# Editing a minibinder against UPF0178 protein A6K24_05890

The starting design was a 93-residue minibinder that lay against its target, UPF0178 protein A6K24_05890 from Bacillaceae, with two helices and the loop that followed them.

Target sequence: MKIYVDADACPVKQEIMNIASKYNIEVIFVASYNHTSDKTYGGRWIFVDTGKEEADLYIVNHVQKSDLVISQDIGLAGLLLRKDVIVVTPRGKRYTEANIDTALQFRYLSAMERRGGKYSKGPKKFTEEDTLNFITTMEKILSKDEGDLK

Starting binder sequence: DERERYRRIFRQLLDLYREFRQFLLEKRNGGREPSREQYNALFQIYRFMRRFFRRHFGEDFFDDYDDDDDDDDDDDDEEQLRDLVRRVRRYEW

Predicted complex (target, then binder):
Amino acid sequence: MKIYVDADACPVKQEIMNIASKYNIEVIFVASYNHTSDKTYGGRWIFVDTGKEEADLYIVNHVQKSDLVISQDIGLAGLLLRKDVIVVTPRGKRYTEANIDTALQFRYLSAMERRGGKYSKGPKKFTEEDTLNFITTMEKILSKDEGDLK
Amino acid sequence: DERERYRRIFRQLLDLYREFRQFLLEKRNGGREPSREQYNALFQIYRFMRRFFRRHFGEDFFDDYDDDDDDDDDDDDEEQLRDLVRRVRRYEW
């Protein structure tokens, strides 16, 4: 198993490295060139040209079955689930086949209720509770996979 | 109404995305791994949806962090949609 991270919008990079070290899992951060200062977190860094789909394309082309991807992008999640890839958001939500279709439909309805597709507010500030939820979700996943690998 | 036309087109795109995901699942449940080209087709649907929604609604549909600096030059969304559908249908969907 490897962990791929969409690093441009990931506030939990240190937590990822801490957890991955505990379970002896390689971490691959995928980022655009304007985030080169983030290399200080460690791990393997892959830099792609600026553009939202360049990191996505790299991840899609390199993930293998049972790899884990950290991304907030529900559309990328839907594609990765078809490849049997585990998807977790930085806030600790795990997308699954059981929940993804409902999540997509809800996002569509919410977007259409906003006139012209405009949202009313930006995303909530990232909190310590979000960090704890992320750690909890990752520990649940990786403790099970470590047992299975053995 | 132009806005209503864009909403209708995006609904068609979302339906295509969801239906093609289901097709890939059914193929795997029948013991066949989807081809690289079929996974790429799903990625192309995803990419087109993202670009279309940003262009006509001013936000990223798939991502909670809205960034509207990716205005692409677009001359013909309807022709691009038809071409996308033709490519996807080559996979016997």

The binder's first helix ran past target Met112, Tyr108, Leu104 and Arg82. Its second covered target Leu57 and Leu79 and reached the acidic pair Asp56 and Asp73, while the loop lay along target Arg107, Ile74 and Gln72. Every structure and binding outcome here was computed, and none was measured.

## R7I, R36Q and E59F

With R7I, R36Q and E59F, predicted affinity increased. In the loop, Phe59 gave up the glutamate's salt bridge to target Arg114 and lay against target Ala111, Arg114 and Arg115. Ile7 kept target Met112 and added Arg115, while Gln36 hydrogen-bonded to target Lys83. Arginine stems offer greasy surface, which may have suited the two hydrophobic replacements, although the pose also shifted. All three edits were carried forward.

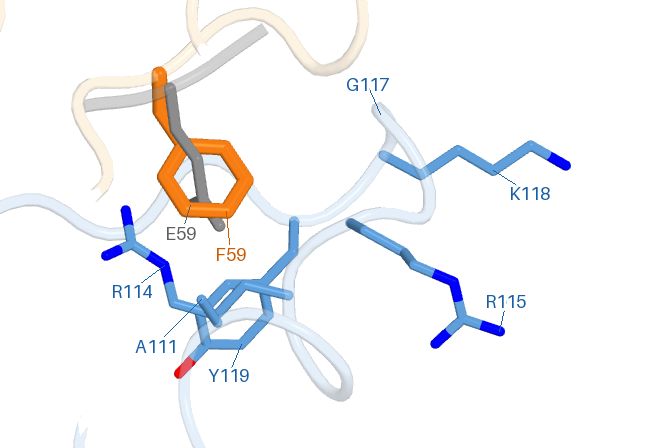
E59F beside target Ala111, Arg114 and Arg115, with the old side chain gray, the new one orange and target residues blue. Each close-up shows one of several predicted models, with close polar atoms joined by dashes; the description keeps to bonds found in a majority of the models.

## L25S, D63L and D64L

The candidate carrying L25S, D63L and D64L was a poorer predicted binder than the best design so far. Ser25 replaced packing on target Arg82 with a hydrogen bond. Leu63 rested on target Gln72 and Asp73 but forfeited a salt bridge to target Lys52, and Leu64 made only glancing contact. Removing two loop charges may have cost more than the leucines returned.

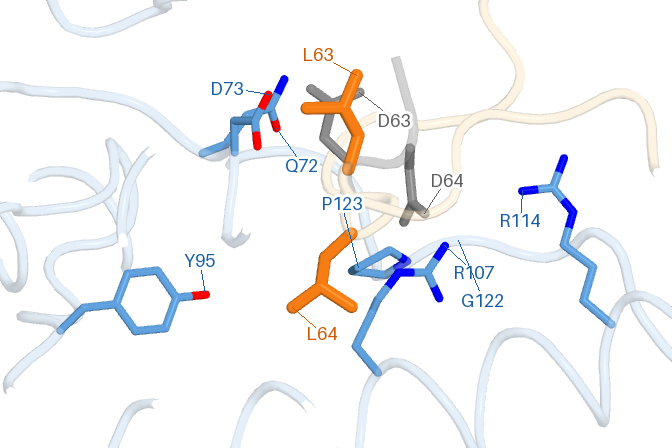
D63L and D64L near target Gln72, Asp73 and Arg107.

## F10M, D63L and Y65L

F10M, D63L and Y65L made predicted binding much weaker. Phe10 in the first helix had packed against target Tyr108, which the flexible methionine only grazed. Leu63 again lacked the bridge to target Lys52, and Leu65's packing on target Pro123 apparently did not compensate.

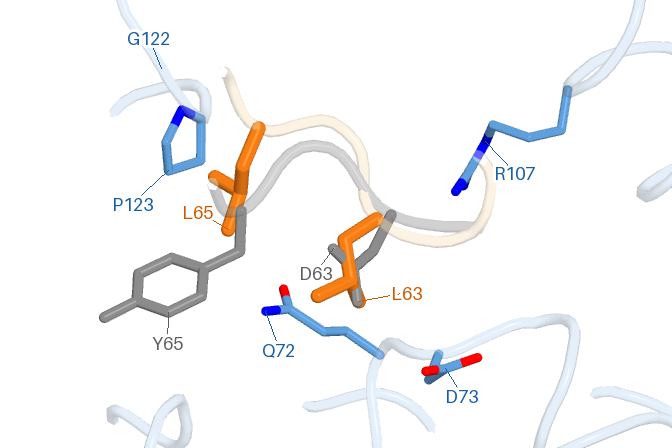
Y65L and D63L near target Gln72, Asp73 and Pro123, with the old binder laid onto the new pose.

## F43K, R50H and F59Y

The calculation strongly disfavored F43K, R50H and F59Y, and gave no reliable pose. Phe43 in the second helix had covered target Leu57, Val60 and Leu79, an unpromising place for a charged lysine. Arg50 had bridged target Asp56 and Asp73, which a shorter, mostly neutral histidine would struggle to do. The hydroxyl added at 59 could not be judged separately.

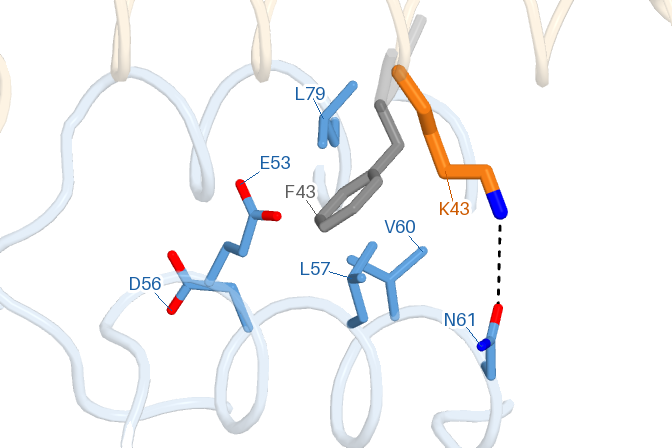
F43K beside target Asp56, Leu57, Val60 and Leu79.

## Y39H, R51Q, F61V and D63M

Predicted affinity fell sharply with Y39H, R51Q, F61V and D63M. His39 lost the tyrosine's hydrogen bond to the backbone of target Arg82, and Gln51 reduced a salt bridge with target Glu53 to a hydrogen bond. Val61 seemed too small to replace a ring that had lain across target Arg107, Tyr108 and Ala111. Met63 found target Pro123 but lost the bridge to Lys52.

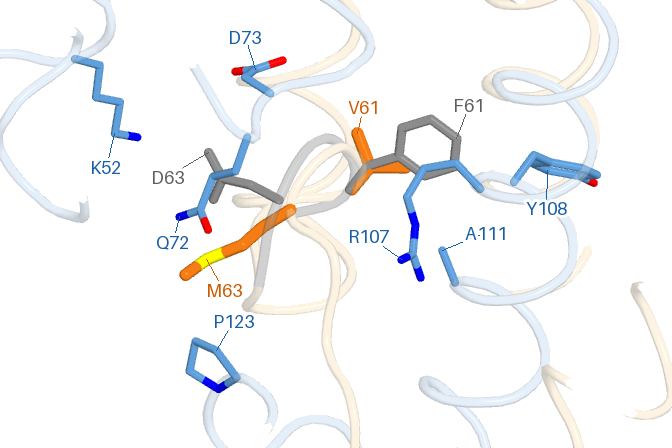
D63M and F61V near target Lys52, Arg107, Tyr108, Ala111 and Pro123.

## F10L, L24A and L25F

F10L, L24A and L25F gave a far poorer predicted binder that could not be placed with confidence. The edits removed the ring touching target Tyr108 and changed both leucines resting on target Arg82. Disturbing the first helix at two distant sites may have loosened it.

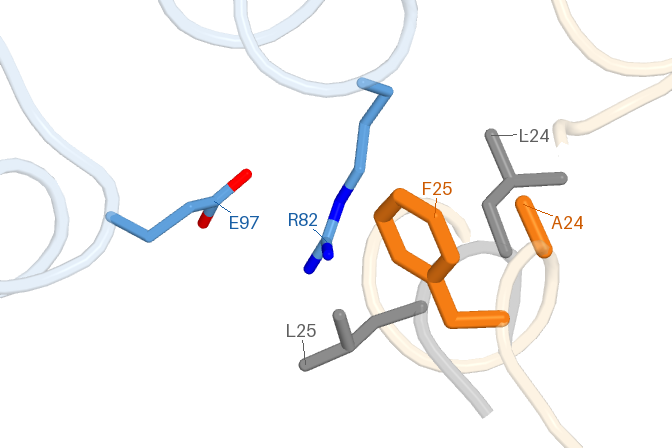
L25F and L24A near target Arg82 and Glu97.

## Q22N, L25F, F43V and Y65W

For Q22N, L25F, F43V and Y65W, predicted binding was much weaker. In a shifted pose, Trp65 reached target Ala9, Gln72 and Arg91, Phe25 added target Glu97, and Asn22 lost a marginal contact. Val43, however, kept only target Leu79 and let go of Asp56, Leu57 and Val60. Extra bulk at the edges plausibly could not repay that loss in the middle.

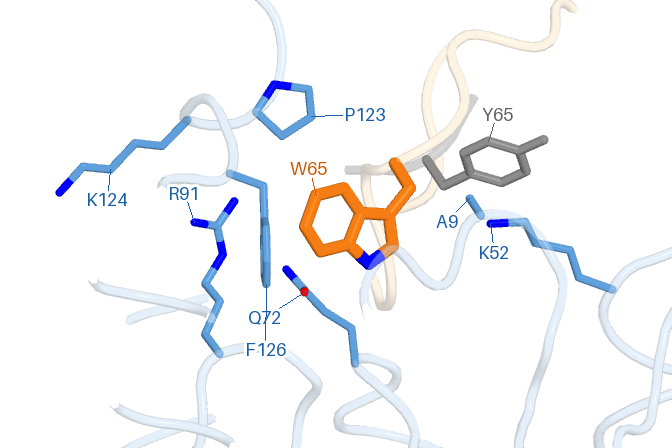
Y65W beside target Ala9, Gln72 and Arg91.

## R18L, R21K, Y46F and R50E

R18L, R21K, Y46F and R50E were heavily disfavored by the calculation, leaving no trustworthy pose. Phe46 lacked the hydroxyl that had bonded to target Asp56 and Asp73, and Glu50 put a negative charge where arginine had paired with those same acids. This seems the likeliest cause, though the edits at 18 and 21 also changed the surface facing target Asp101.

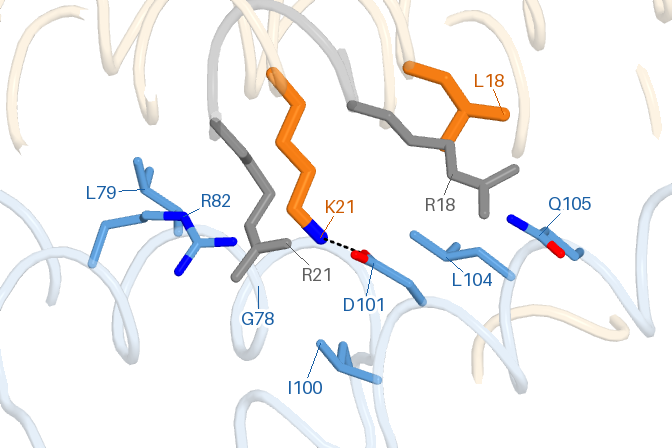
R21K and R18L near target Gly78, Arg82, Asp101 and Gln105.

## L42Y, Y65E, D67R and D69E

With L42Y, Y65E, D67R and D69E, predicted affinity decreased steeply. Glu65 formed a salt bridge with target Arg91, but the pose moved and Tyr42 made no lasting contact where leucine had touched target Leu79. Arg67 brushed target Lys121 and Lys124, possibly an unwelcome meeting of like charges, and Glu69 stayed clear of the target.

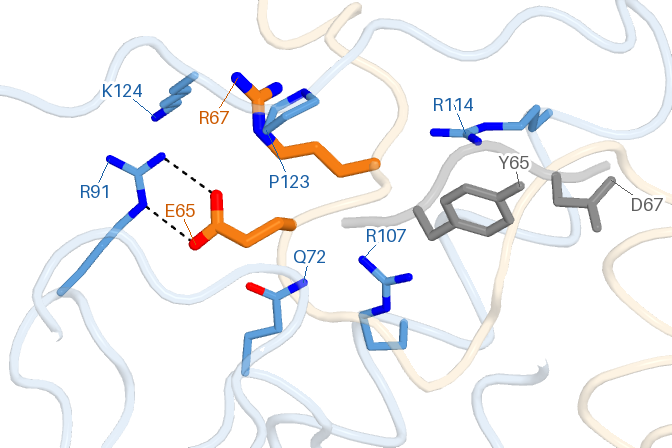
Y65E and D67R near target Gln72, Arg91 and Lys124, with the old binder laid onto the new pose.

## Y46W, R47L, F53S and Y65E

Combining Y46W, R47L, F53S and Y65E produced a much poorer predicted binder with no dependable pose. Tryptophan at 46 was bulkier and could hardly reproduce the tyrosine's bonds to target Asp56 and Asp73. The second helix also gave up the arginine lying on target Glu53 and the ring lying on target Met112, so little could be learned about Glu65.

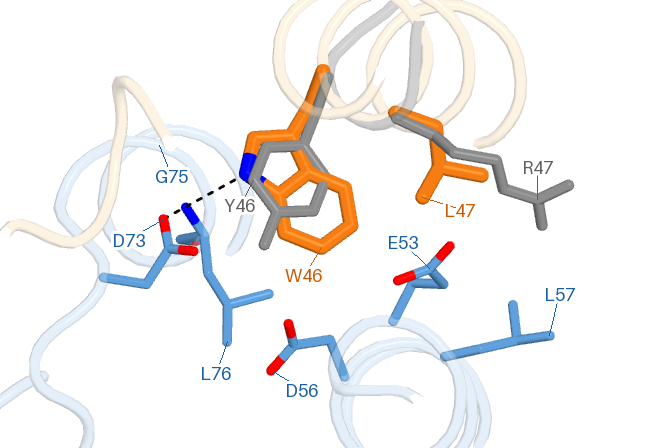
Y46W and R47L near target Glu53, Asp56, Asp73 and Leu76.

## R21G, L25Q, R50K and Y65E

Predicted binding was stronger with R21G, L25Q, R50K and Y65E. Tyr65 had only grazed target Pro123, whereas Glu65 packed on target Gln72, Arg91 and Pro123 and formed a salt bridge with Arg91. Lys50 preserved the bridges to target Asp56 and Asp73, suggesting that positive charge mattered more there than arginine itself.

Gly21 sacrificed bridges to target Glu97 and Asp101 but removed a positive charge beside target Arg82, keeping its backbone bond to that residue. In the shifted pose, binder Arg18 took over target Asp101 and Gln25 lay on target Glu97. Glu65 had also appeared in two disfavored candidates, so the gain could only be credited to the set, which became the best design so far.

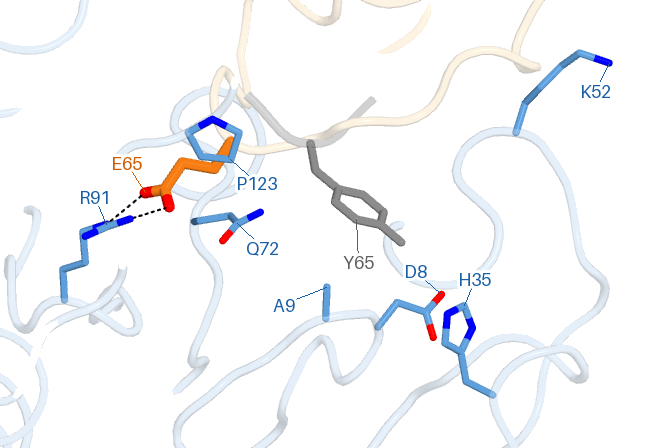
Y65E beside target Gln72, Arg91 and Pro123.

## Y17M, F43Y, F61L and D64G

Y17M, F43Y, F61L and D64G lowered predicted affinity greatly, and no convincing pose emerged. Met17 could not supply the tyrosine's hydrogen bonds to the backbone of target Gly75 and Leu79, and Tyr43 brought a hydroxyl to a largely greasy patch. The loop edits removed both a ring and a salt-bridging acid from around target Arg107.

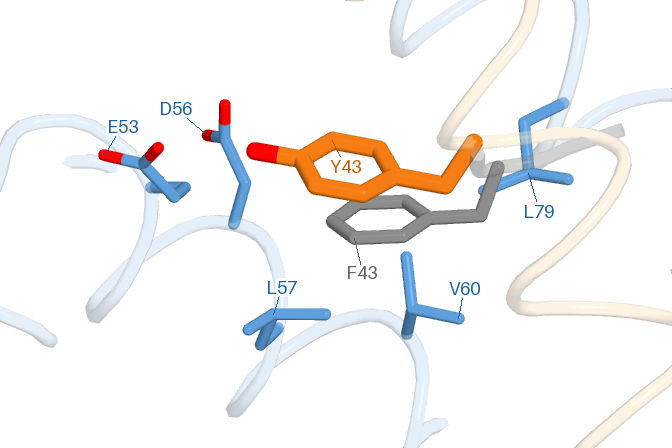
F43Y beside target Asp56, Leu57, Val60 and Leu79.

## Y17W, F53D and F57L

The candidate with Y17W, F53D and F57L was strongly disfavored by the calculation. Trp17 still packed on target Gly75, Gly78 and Leu104, but without the backbone hydrogen bonds. Asp53 and Leu57 lost the phenylalanines' hold on target Met112 and Arg115. The pose shifted, and binder Arg28 and Tyr39 both lost their bonds to target Arg82.

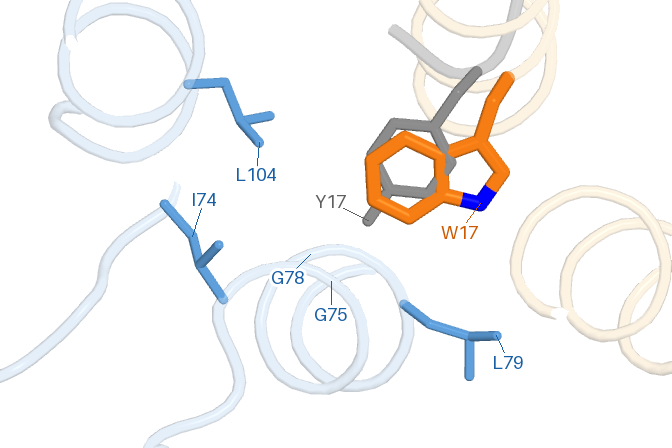
Y17W against target Gly75, Gly78 and Leu104.

## F10W, Y17F, E65R and D71T

Much weaker predicted binding followed F10W, Y17F, E65R and D71T. Trp10 stayed on target Tyr108, and Thr71 lost only a faint contact. Phe17, lacking the hydroxyl, made no bonds to the target backbone and left target Gly75 and Leu104. Arg65 reversed the charge that had paired with target Arg91. Either of those last two losses could have driven the result.

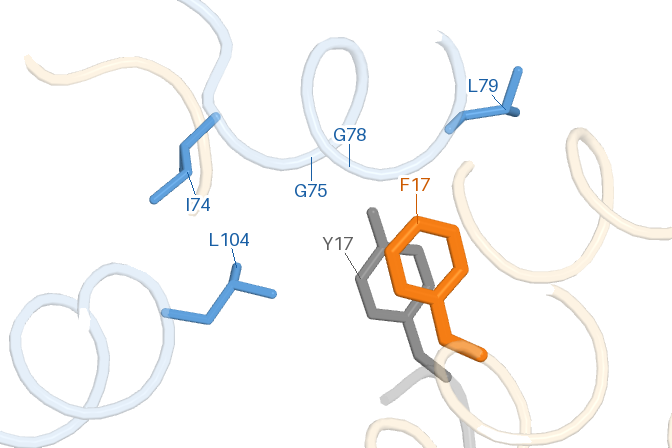
Y17F near target Gly75, Gly78, Leu79 and Leu104.

## Y39N, F61V, D63Q and E65R

Y39N, F61V, D63Q and E65R made a far poorer predicted binder. Asn39 appeared too short to bond to target Arg82, Val61 again only skimmed target Arg107 and Ala111, and Arg65 lost the bridge to target Arg91. Gln63 turned a like-charge approach to target Asp73 into a hydrogen bond, but any benefit was outweighed.

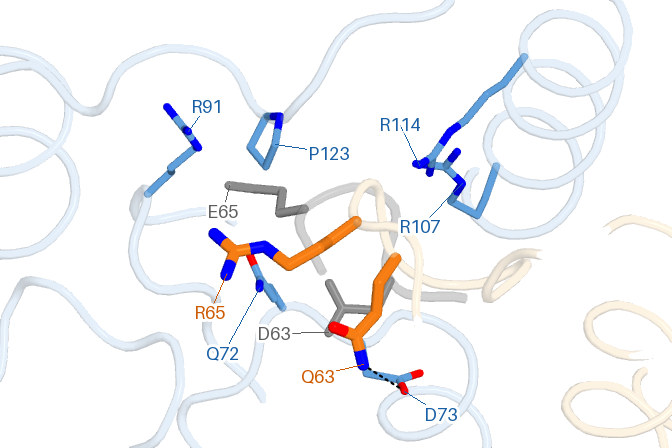
D63Q and E65R near target Gln72, Asp73, Arg91 and Arg114.

## L14Q, Y17Q, D60I and E65D

Predicted affinity dropped a long way with L14Q, Y17Q, D60I and E65D. The two glutamines largely withdrew from the surface formed by target Gly75, Leu104 and Tyr108, and the pose moved. Ile60 gained packing on target Arg107 and Tyr108. Asp65 kept the negative charge yet lost target Arg91, perhaps because it was one carbon shorter.

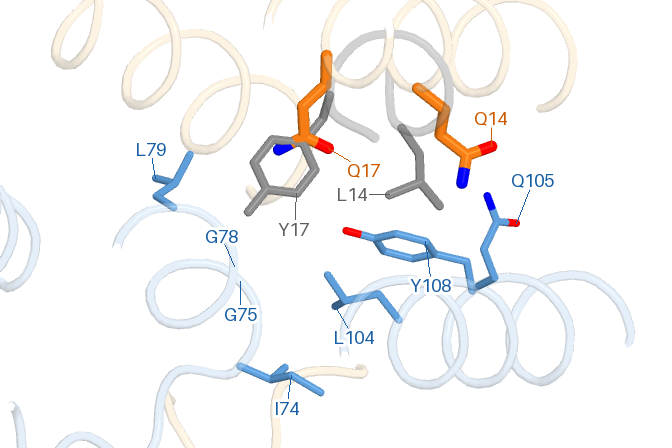
Y17Q and L14Q near target Gly75, Leu104 and Tyr108.

## E37A, L42Y, V85R and Y91F

The calculation favored E37A, L42Y, V85R and Y91F, and these edits were kept. Only position 42 touched the target, where tyrosine extended the leucine's contact with target Leu79 to Gly78 and Arg82. Binder Tyr46 also gained packing on target Leu79. The same L42Y had made no stable contact in an earlier, disfavored candidate, so its fit seemed to depend on context, possibly the room left by Gly21. Contacts did not reveal what Ala37, or Arg85 and Phe91 in the third helix, contributed.

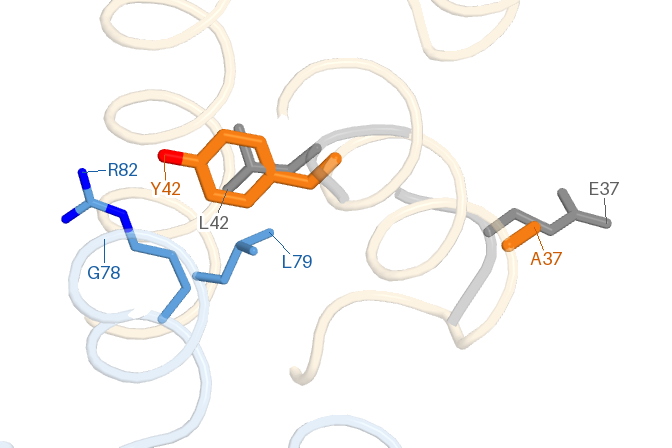
L42Y and E37A, with target Gly78, Leu79 and Arg82.

## The resulting design

This last candidate was the best overall, a far better predicted binder than the start, with a confidently modelled interface. It carried R7I, R21G, L25Q, R36Q, E37A, L42Y, R50K, E59F, Y65E, V85R and Y91F.

Final binder sequence: DERERYIRIFRQLLDLYREFGQFLQEKRNGGREPSQAQYNAYFQIYRFMKRFFRRHFGFDFFDDEDDDDDDDDDDDDEEQLRDLRRRVRRFEW

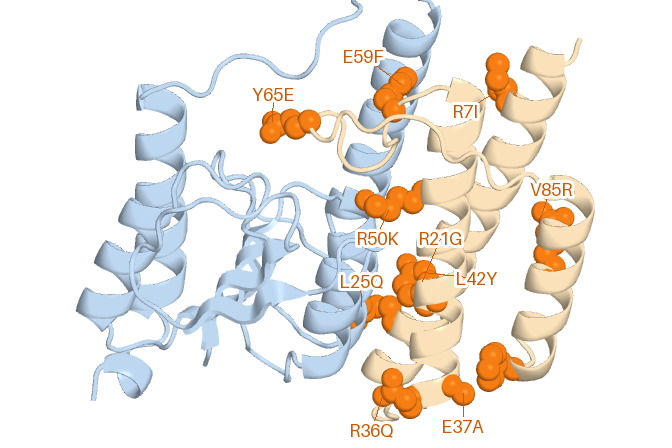
The final complex, with the target pale blue, the binder pale orange and side chains that differ from the start as orange spheres.

## What this target wants

Since edits always came in groups, the preferences at single positions are inferences. The predictions favored tyrosines that both pack and hydrogen-bond: binder Tyr17 at the backbone of target Gly75, Tyr39 at the backbone of target Arg82, and Tyr46 at target Asp56 and Asp73. They also favored broad hydrophobic cover, with binder Phe43 on target Leu57, Phe10, Leu14 and Phe61 around target Tyr108, and Ile7, Phe53, Phe57 and Phe59 along the target stretch from Ala111 to Arg115. A ring at binder 42 could add cover over target Leu79 in a suitable pose.

Among charges, the predictions favored lysine or arginine at binder 50 facing the target's aspartates, an acid at 64 beside target Arg107, and glutamate at 65 reaching target Arg91. They disfavored candidates that shrank the central aromatics, stripped the hydroxyls from Tyr17, Tyr39 or Tyr46, or reversed the charge at 50 or 65, even when new contacts appeared at the edges.